Editing a nanobody against a Sneathia PTS EIIA type-1 domain-containing protein

Target sequence: MGFFDLFKKKETNTKKVLIAPITGDVVPLDTVKDETFASKMLGDGVAIEPKESGVMLAPMDGVVDITPTLHAFTLESSDGVSILVHLGVDTVKLNGKGFEQLVESGTKVKAGDGIIKYDLAFLKENAPSVTSPVIVLESDEYKNIQKYEGQSVHAGQEKIIEIEK

Starting nanobody: QVQLVESGGGLVQAGGSLRLSCAASGFTISAVFMGWYRQAPGKEREFVAAISRSGGNTYYADSVKGRFTISRDNAKNTVYLQMNSLKPEDTAVYYCAVFEDEFSLGESDVEYWGQGTQVTVSS

In silico complex, binder last:
């Protein structure tokens, strides 16, 4: 073992994995009935059709920022990747009804940590859609965004997106 | 009374630059998501750029990425659009916009429009 090997920095992983934040079916982002998401104005990604009430989980490690109306959060990793998890369409108009905040904005979280609890039955009755985008913000800055659509996933378990930086 | 007043438009040569300003009155921009749309003659309005309340996230139409920069100065209650490397196809009326929701950037999601400022890029 050479002397230089003792000072060699650990190689940085250039790929980042996002795990499912919501239990449901992963569908293409362009099926979301909202112009902003379907046209990728915020970035590329997938959407999830939720199957049950639950807790939206962090898809990766990072610092969370939760909207005042609790319908969405962003997450920024230490290496500068930002993502959006947005439950449903027009759910900002519910003013926090159907959602429960579990952590404060500015909290450092790990993949799989609970962020926002949601009541799917309430959301289905009160929102035009429960289809939930998961967006890599400013996705054009990355070499590749691999999307894992057409599968059923369980929150915290399956990979839905892989980002190649 | 809510008002959005755009300024900084005008005639510019292709390859040139302009800086648009949108001064808001009747509300505090720090509480809202703001951006710009544009409309060329005979075309529908199209999204140009948007900026989060904090300024931490910015979004751009593909046609302007790398050339335009949106920014905000909450102390001056003003949003800016720096337009560099202008092309004749950038000729349009530019509208300042307040969006109802932080993540809803469609034309139908605009709560308040400015009156617009003309940008003309000559070849």
């Amino acid at each position: 073992m050479g002397f230089f090997d003792l000072f060699k920095k650990k190689e940085t992983n250039t790929k980042k994995v996002l795990i499912a934040p919501i239990t449901g079916d992963v569908v293409p982002l362009d099926t979301v009935k909202d112009e902003t998401f379907a046209s990728k104005m915020l970035g590329d990604g997938v959407a999830i059709e939720p199957k049950e009430s639950g807790v939206m989980l962090a898809p990766m490690d990072g610092v969370v920022d939760i909207t005042p109306t609790l319908h969405a959060f962003t997450l920024e990793s230490s290496d500068g990747v930002s993502i959006l998890v947005h439950l449903g369409v027009d759910t900002v108009k519910l003013n926090g009804k159907g959602f429960e905040q579990l952590v404060e904005s500015g909290t450092k979280v790990k993949a799989g940590d609970g962020i926002i609890k949601y009541d799917l039955a309430f959301l289905k009755e009160n929102a035009p859609s429960v289809t939930s985008p998961v967006i890599v913000l400013e996705s054009d800055e990355y070499k590749n965004i691999q999307k894992y659509e057409g599968q059923s996933v369980h929150a915290g378990q399956e990979k839905i997106i892989e980002i190649e930086k | 009374q809510v008002q959005l007043v755009e300024s900084g438009g005008g005639l510019v040569q292709a390859g040139g630059s302009l800086r648009l300003s949108c001064a808001a009155s009747g509300f505090t921009i720090s509480a809202v998501f703001m951006g710009w749309y544009r409309q060329a003659p005979g075309k529908e309005r199209e999204f140009v750029a948007a900026i989060s309340r904090s300024g931490g996230n910015t979004y751009y139409a593909d046609s302007v990425k790398g050339r335009f920069t949106i920014s905000r100065d909450n102390a001056k209650n003003t949003v800016y659009l720096q337009m560099n490397s202008l092309k004749p196809e950038d000729t349009a009326v530019y509208y300042c916009a307040v969006f109802e929701d932080e993540f809803s950037l469609g034309e139908s999601d605009v709560e308040y429009w400015g009156q617009g400022t003309q940008v003309t890029v000559s070849s």

The site on this EIIA protein combines a largely nonpolar patch (Met41, Leu42, Thr74, Leu84, His86) with charged neighbours such as Asp34 and Lys93. The binder initially reaches it mainly through its CDR3 loop, with Phe103 and Leu105 on the patch and Glu100 paired with target Lys93. All structures and binding effects here are computed, so they are plausible estimates rather than measurements. Each candidate is made from the current lead, at first the starting nanobody.

1. Editing binder tyrosine 59 to leucine and aspartate 101 to methionine is evaluated for its effect on binding, and the prediction is unfavorable. In the lead, Tyr59 of CDR2 rests on target Leu42, and Asp101 of CDR3 on target Val92. The candidate cannot be placed reliably, so neither edit can be singled out.

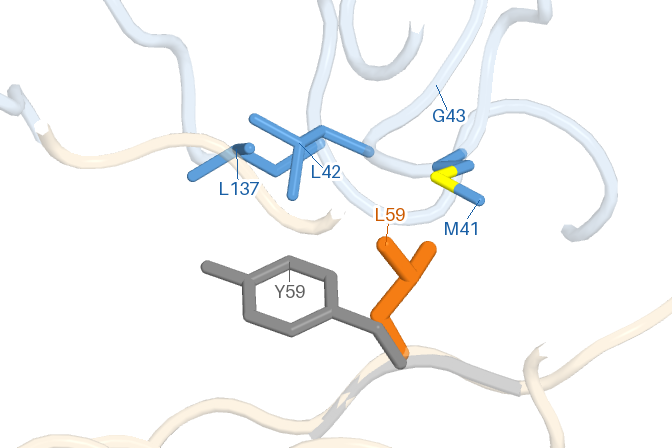
Tyrosine 59 to leucine, overlaid on the earlier pose, with the old side chain gray, the new one orange, and target residues including Met41 and Leu42 blue. Throughout, dashed lines are the polar contacts of just the one model drawn; the discussion ignores those that don't recur across predictions.

2. Predicted binding after editing glutamate 100 to asparagine, aspartate 101 to glycine and leucine 105 to phenylalanine: reduced. These CDR3 edits remove the acid paired with target Lys93, strip the side chain beside target Val92 and enlarge the one against target Thr36, Met41 and Leu42. No dependable pose shows which matters.

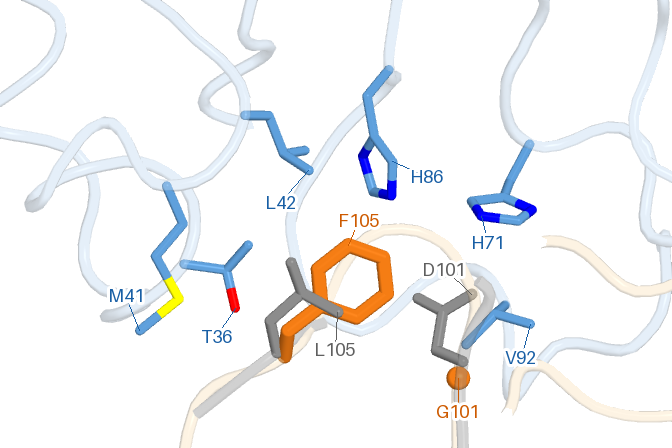
Leucine 105 to phenylalanine and aspartate 101 to glycine, with target Thr36, Met41 and Val92.

3. The candidate with threonine 58 to asparagine, glutamate 100 to tyrosine, phenylalanine 103 to lysine and leucine 105 to serine seems, as modelled, to bind far less strongly than the current lead. Its placement is uncertain. Binder Phe103 and Leu105 both cover target Leu42 in the lead, and charged or small polar replacements probably suit that surface poorly.

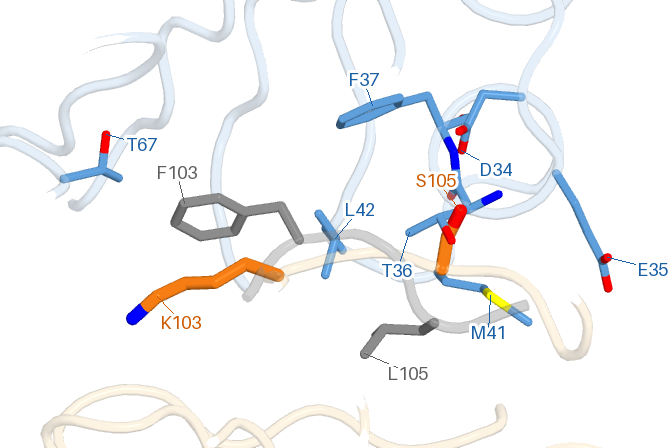
Phenylalanine 103 to lysine and leucine 105 to serine, overlaid on the earlier pose, with target Thr36, Met41 and Leu42.

4. Editing aspartate 101 to valine, glutamate 102 to tyrosine and phenylalanine 103 to glutamine yields a binder expected to grip less firmly than the current lead. The original Glu102 only grazes target Thr67, whereas Phe103 lies against target Leu42, Thr74, Leu84 and His86. Losing the ring is a plausible cause, though the new contacts are unresolved.

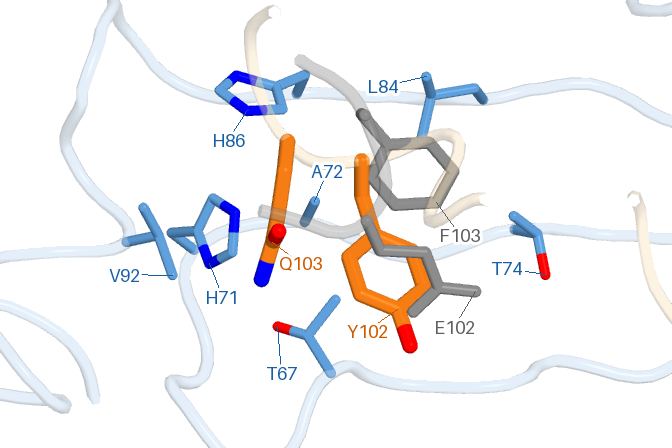
Phenylalanine 103 to glutamine and glutamate 102 to tyrosine, with target Thr67, Leu84 and His86.

5. The candidate with arginine 53 to serine and serine 54 to glycine is predicted to bind more avidly than the current lead. Arg53 gives up its contact with target Pro68, and neither new CDR2 residue steadily touches the target. Binder Asp101, however, gains a salt bridge to target Lys93, so the benefit may be indirect. Both edits carry forward.

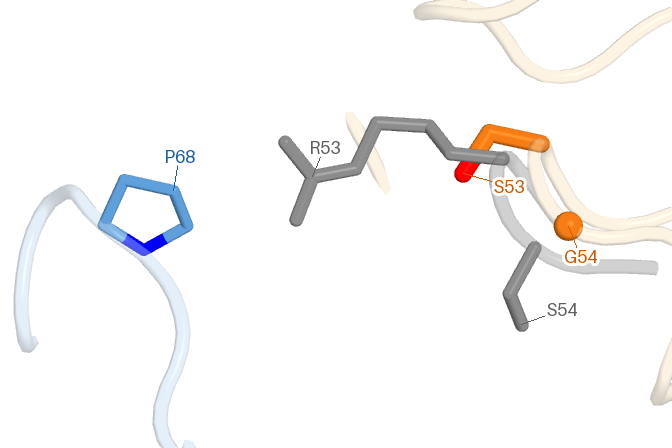
Arginine 53 to serine and serine 54 to glycine, with target Pro68.

6. Editing asparagine 57 to phenylalanine and serine 104 to leucine is assessed for binding, and the computed call is unfavorable. Binder position 57 skims target Glu138 either way. Ser104 only brushes target Thr36, while Leu104 presses on target Asp34 and Phe37, perhaps an awkward place for a nonpolar group given the acid. Binder Asp101 gains a hydrogen bond to target His71 but loses its salt bridge, and binder Thr58 loses a backbone hydrogen bond to target Glu138.

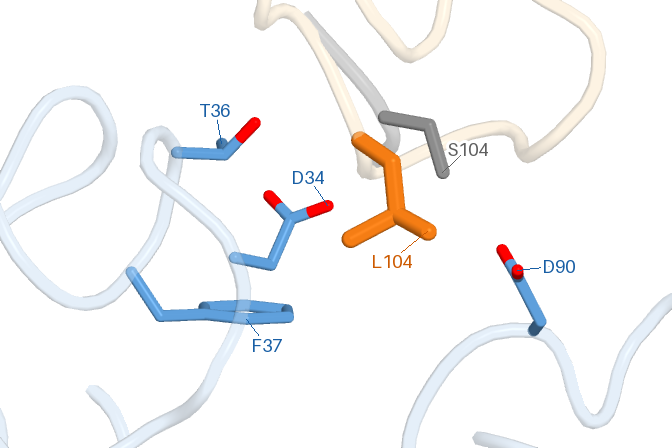
Serine 104 to leucine, with target Asp34, Thr36 and Phe37.

7. Modelled binding after editing glutamate 100 to leucine, leucine 105 to phenylalanine and aspartate 109 to asparagine: improved. Glu100 hardly reaches target Lys93 in the lead, whereas Leu100 settles on Val92 and Lys93. Phe105 keeps the backbone hydrogen bond to target Thr36 and leans on Met41 in place of Leu42. Asn109 trades a hydrogen bond with target Thr36 for one with Asp90 and removes a negative charge near target Asp34.

The pose also shifts, with binder Asp101 bonding to target His71 and binder Asp62 leaving the like-charged target Asp140. Better packing and less repulsion may both contribute. All three edits are kept.

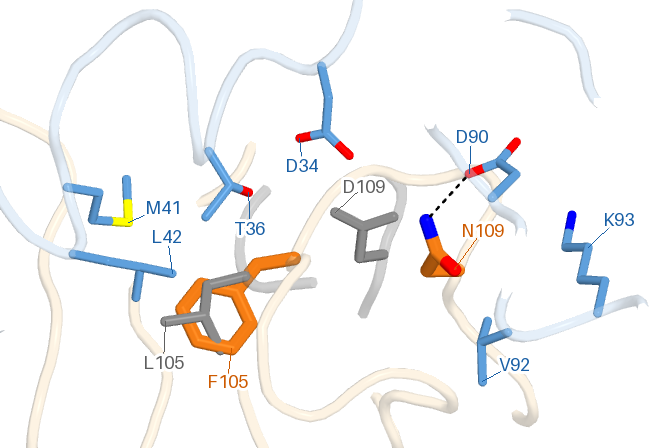
Leucine 105 to phenylalanine and aspartate 109 to asparagine, with target Asp34, Thr36, Met41 and Asp90.

8. Editing glycine 106 to serine yields a binder predicted to hold the target more firmly than the current lead. Gly106 grazes target Thr36, and Ser106 adds only glancing contact with target Asp34 and Asp90. The gain belongs to this lone edit, but the contacts hardly explain it; serine may steady the loop. This becomes the current lead.

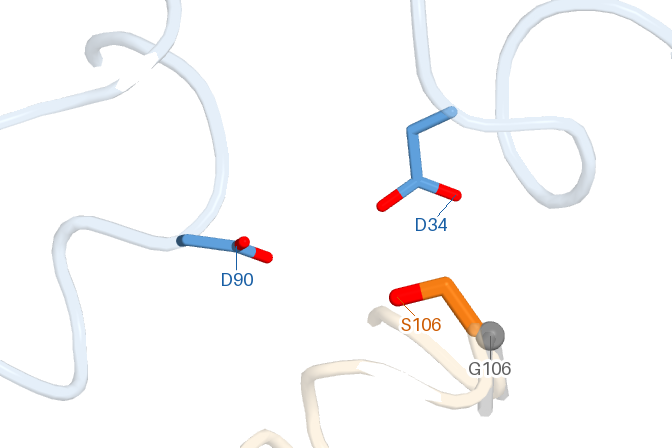
Glycine 106 to serine, with target Asp34 and Asp90.

9. The candidate with serine 52 to threonine, glycine 55 to valine, threonine 58 to isoleucine and phenylalanine 99 to isoleucine is expected to bind more avidly than the current lead. None of these positions holds a lasting target contact before or after, and binder Leu100 and Phe103 even lose some packing. The contacts leave the gain unexplained. All four edits carry forward.

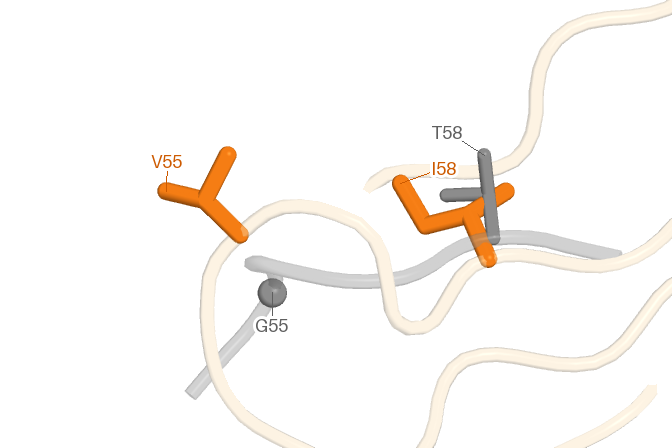
Glycine 55 to valine and threonine 58 to isoleucine, with the old binder overlaid on the new pose and no target residue near enough to draw.

10. Editing leucine 100 to isoleucine, phenylalanine 103 to glutamine, serine 104 to lysine and serine 106 to valine is evaluated, and the binding prediction is strongly unfavorable. In the lead, Phe103 covers target Leu42, Thr67, Thr74 and Leu84, while Ser104 hydrogen-bonds to target Asp34. Disturbing both could account for the drop, but no trustworthy pose emerges.

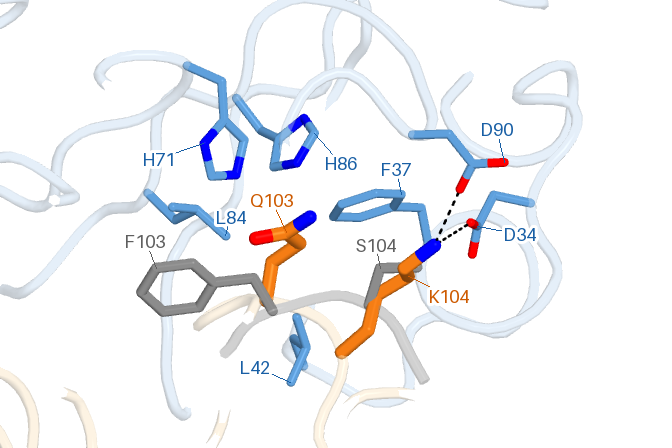
Phenylalanine 103 to glutamine and serine 104 to lysine, with target Asp34, Phe37, Leu42 and Leu84.

11. Predicted binding after editing aspartate 101 to serine and serine 104 to threonine: greatly reduced. Ser101 still touches target Val92 but lacks the aspartate's hydrogen bonds to target His71 and His86, probably because it is too short. Thr104 sits against target Asp34 and Phe37 without the serine's hydrogen bond. Packing regained by binder Leu100 and Phe103 apparently cannot compensate.

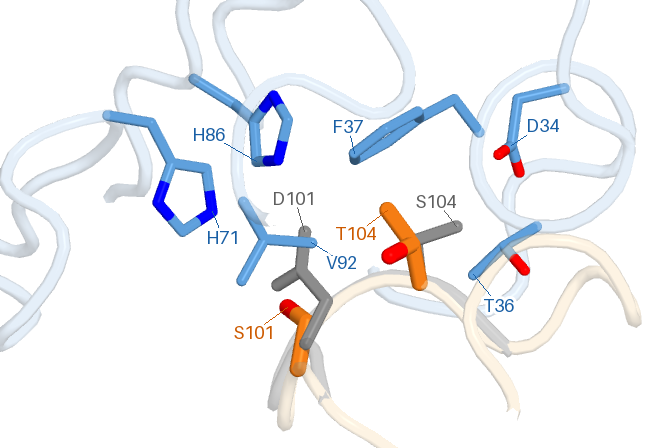
Serine 104 to threonine and aspartate 101 to serine, with target Asp34, His71 and His86.

12. The candidate with phenylalanine 103 to aspartate, serine 104 to isoleucine and phenylalanine 105 to tyrosine appears in the prediction to bind much less strongly than the current lead. The edits put a charge where the binder meets target Leu42 and Leu84, remove the hydroxyl bonded to target Asp34, and add one to the ring beside target Met41. Burying that charge would probably be costly, although the pose is undetermined.

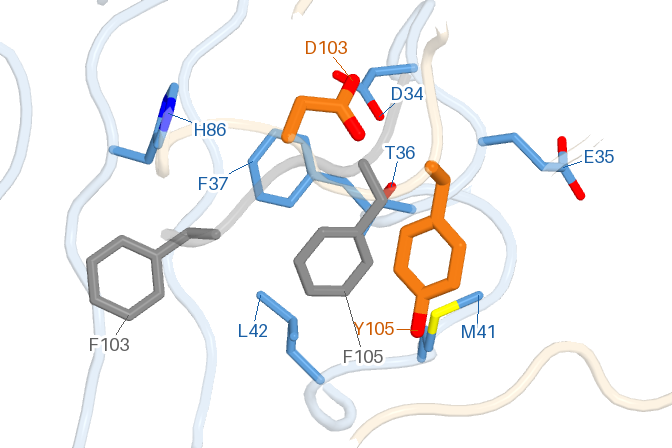
Phenylalanine 103 to aspartate and phenylalanine 105 to tyrosine, overlaid on the earlier pose, with target Thr36, Met41 and Leu42.

13. Editing phenylalanine 33 to tyrosine, isoleucine 99 to glycine, glutamate 107 to valine and asparagine 109 to serine gives a binder with a looser predicted grip than the current lead. The first three positions make no stable target contact in either form. Asn109 hydrogen-bonds to target Asp90, which the shorter Ser109 scarcely reaches. That may explain the decline, though changes in loop shape could contribute.

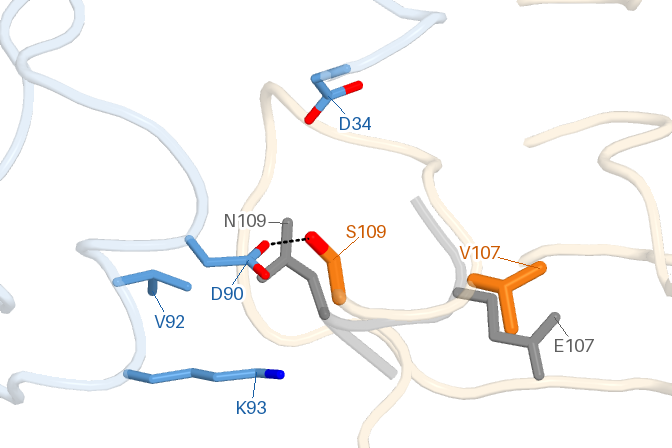
Asparagine 109 to serine and glutamate 107 to valine, with target Asp34, Asp90 and Lys93.

14. The candidate with phenylalanine 105 to histidine and asparagine 109 to tyrosine is expected to bind far less avidly than the current lead. A more polar ring replaces the one on target Thr36, Met41 and Leu42, and a bulky ring replaces the amide bonded to target Asp90. Either might fit poorly, and there is no reliable structure to distinguish them.

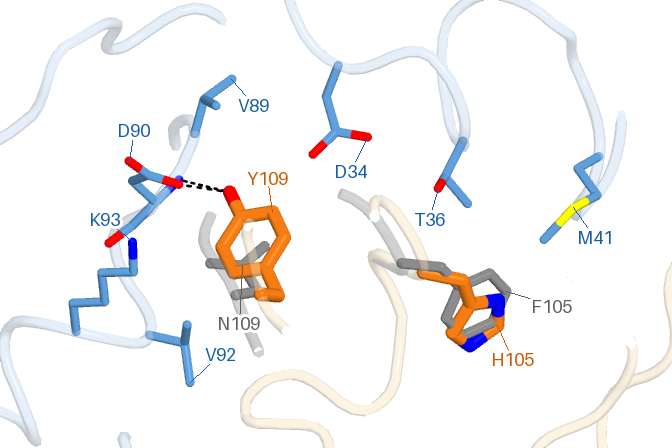
Asparagine 109 to tyrosine and phenylalanine 105 to histidine, with target Thr36, Met41 and Asp90.

15. Editing leucine 100 to tryptophan, phenylalanine 103 to tyrosine and asparagine 109 to histidine is assessed for binding, and the computed call is strongly unfavorable. Each larger residue finds partners: Trp100 adds target Lys93 to Val92, Tyr103 exchanges target Thr74 for Phe37 and His86, and His109 keeps the bond to target Asp90. Yet binder Asp101 loses its hydrogen bonds to target His71 and His86, suggesting that the added bulk displaces it.

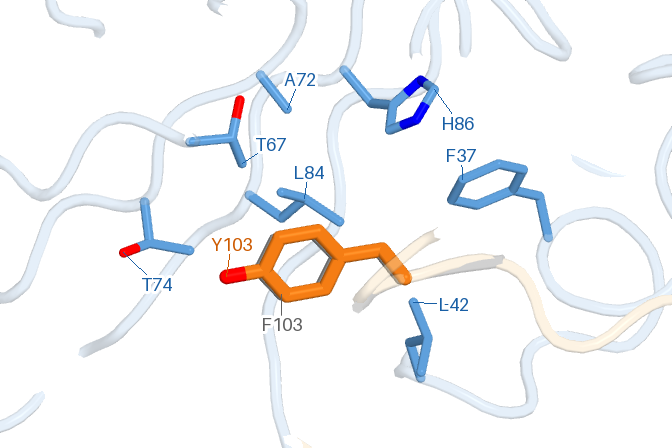
Phenylalanine 103 to tyrosine, with target Phe37, Leu42, Leu84 and His86.

The best design overall is candidate 9, which accumulates the edits of candidates 5, 7, 8 and 9. It has a confidently modelled interface and is predicted to bind far better than the starting nanobody.

Final sequence: QVQLVESGGGLVQAGGSLRLSCAASGFTISAVFMGWYRQAPGKEREFVAAITSGVGNIYYADSVKGRFTISRDNAKNTVYLQMNSLKPEDTAVYYCAVILDEFSFSESNVEYWGQGTQVTVSS

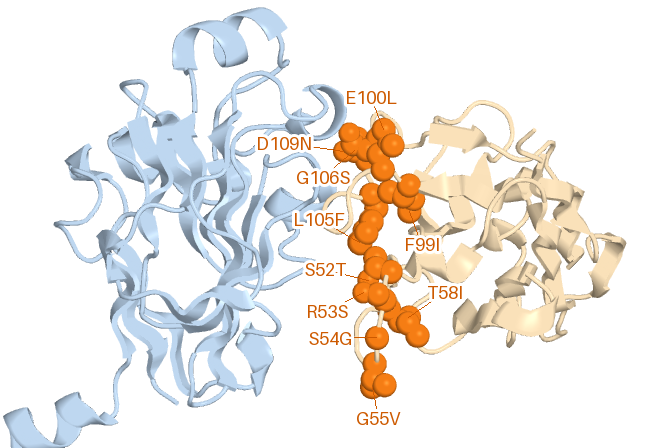
The final complex, with the target pale blue, the binder pale orange and side chains that differ from the start as orange spheres.

For this target, the predictions favor a CDR3 that combines nonpolar packing with well-placed hydrogen bonds. Binder Phe103 covers target Leu42, Thr67, Thr74 and Leu84, Phe105 covers target Thr36, Met41 and Leu42, and Leu100 meets target Val92. Outside that loop, binder Phe47 and Tyr59 also rest on target Met41. The favored polar residues are compact: Asp101 for target His71 and His86, Ser104 for target Asp34, and Ser108 and Asn109 for target Asp90. At binder position 106, serine is preferred to glycine.

The predictions argue against polar or charged replacements for binder Phe103, and against extra packing gained at the cost of Asp101's hydrogen bonds. Every candidate that replaces either residue fares worse. An acid close to target Asp34 also looks best avoided. Only Ser106 is tested alone, so the other preferences are inferences from grouped edits and modelled contacts.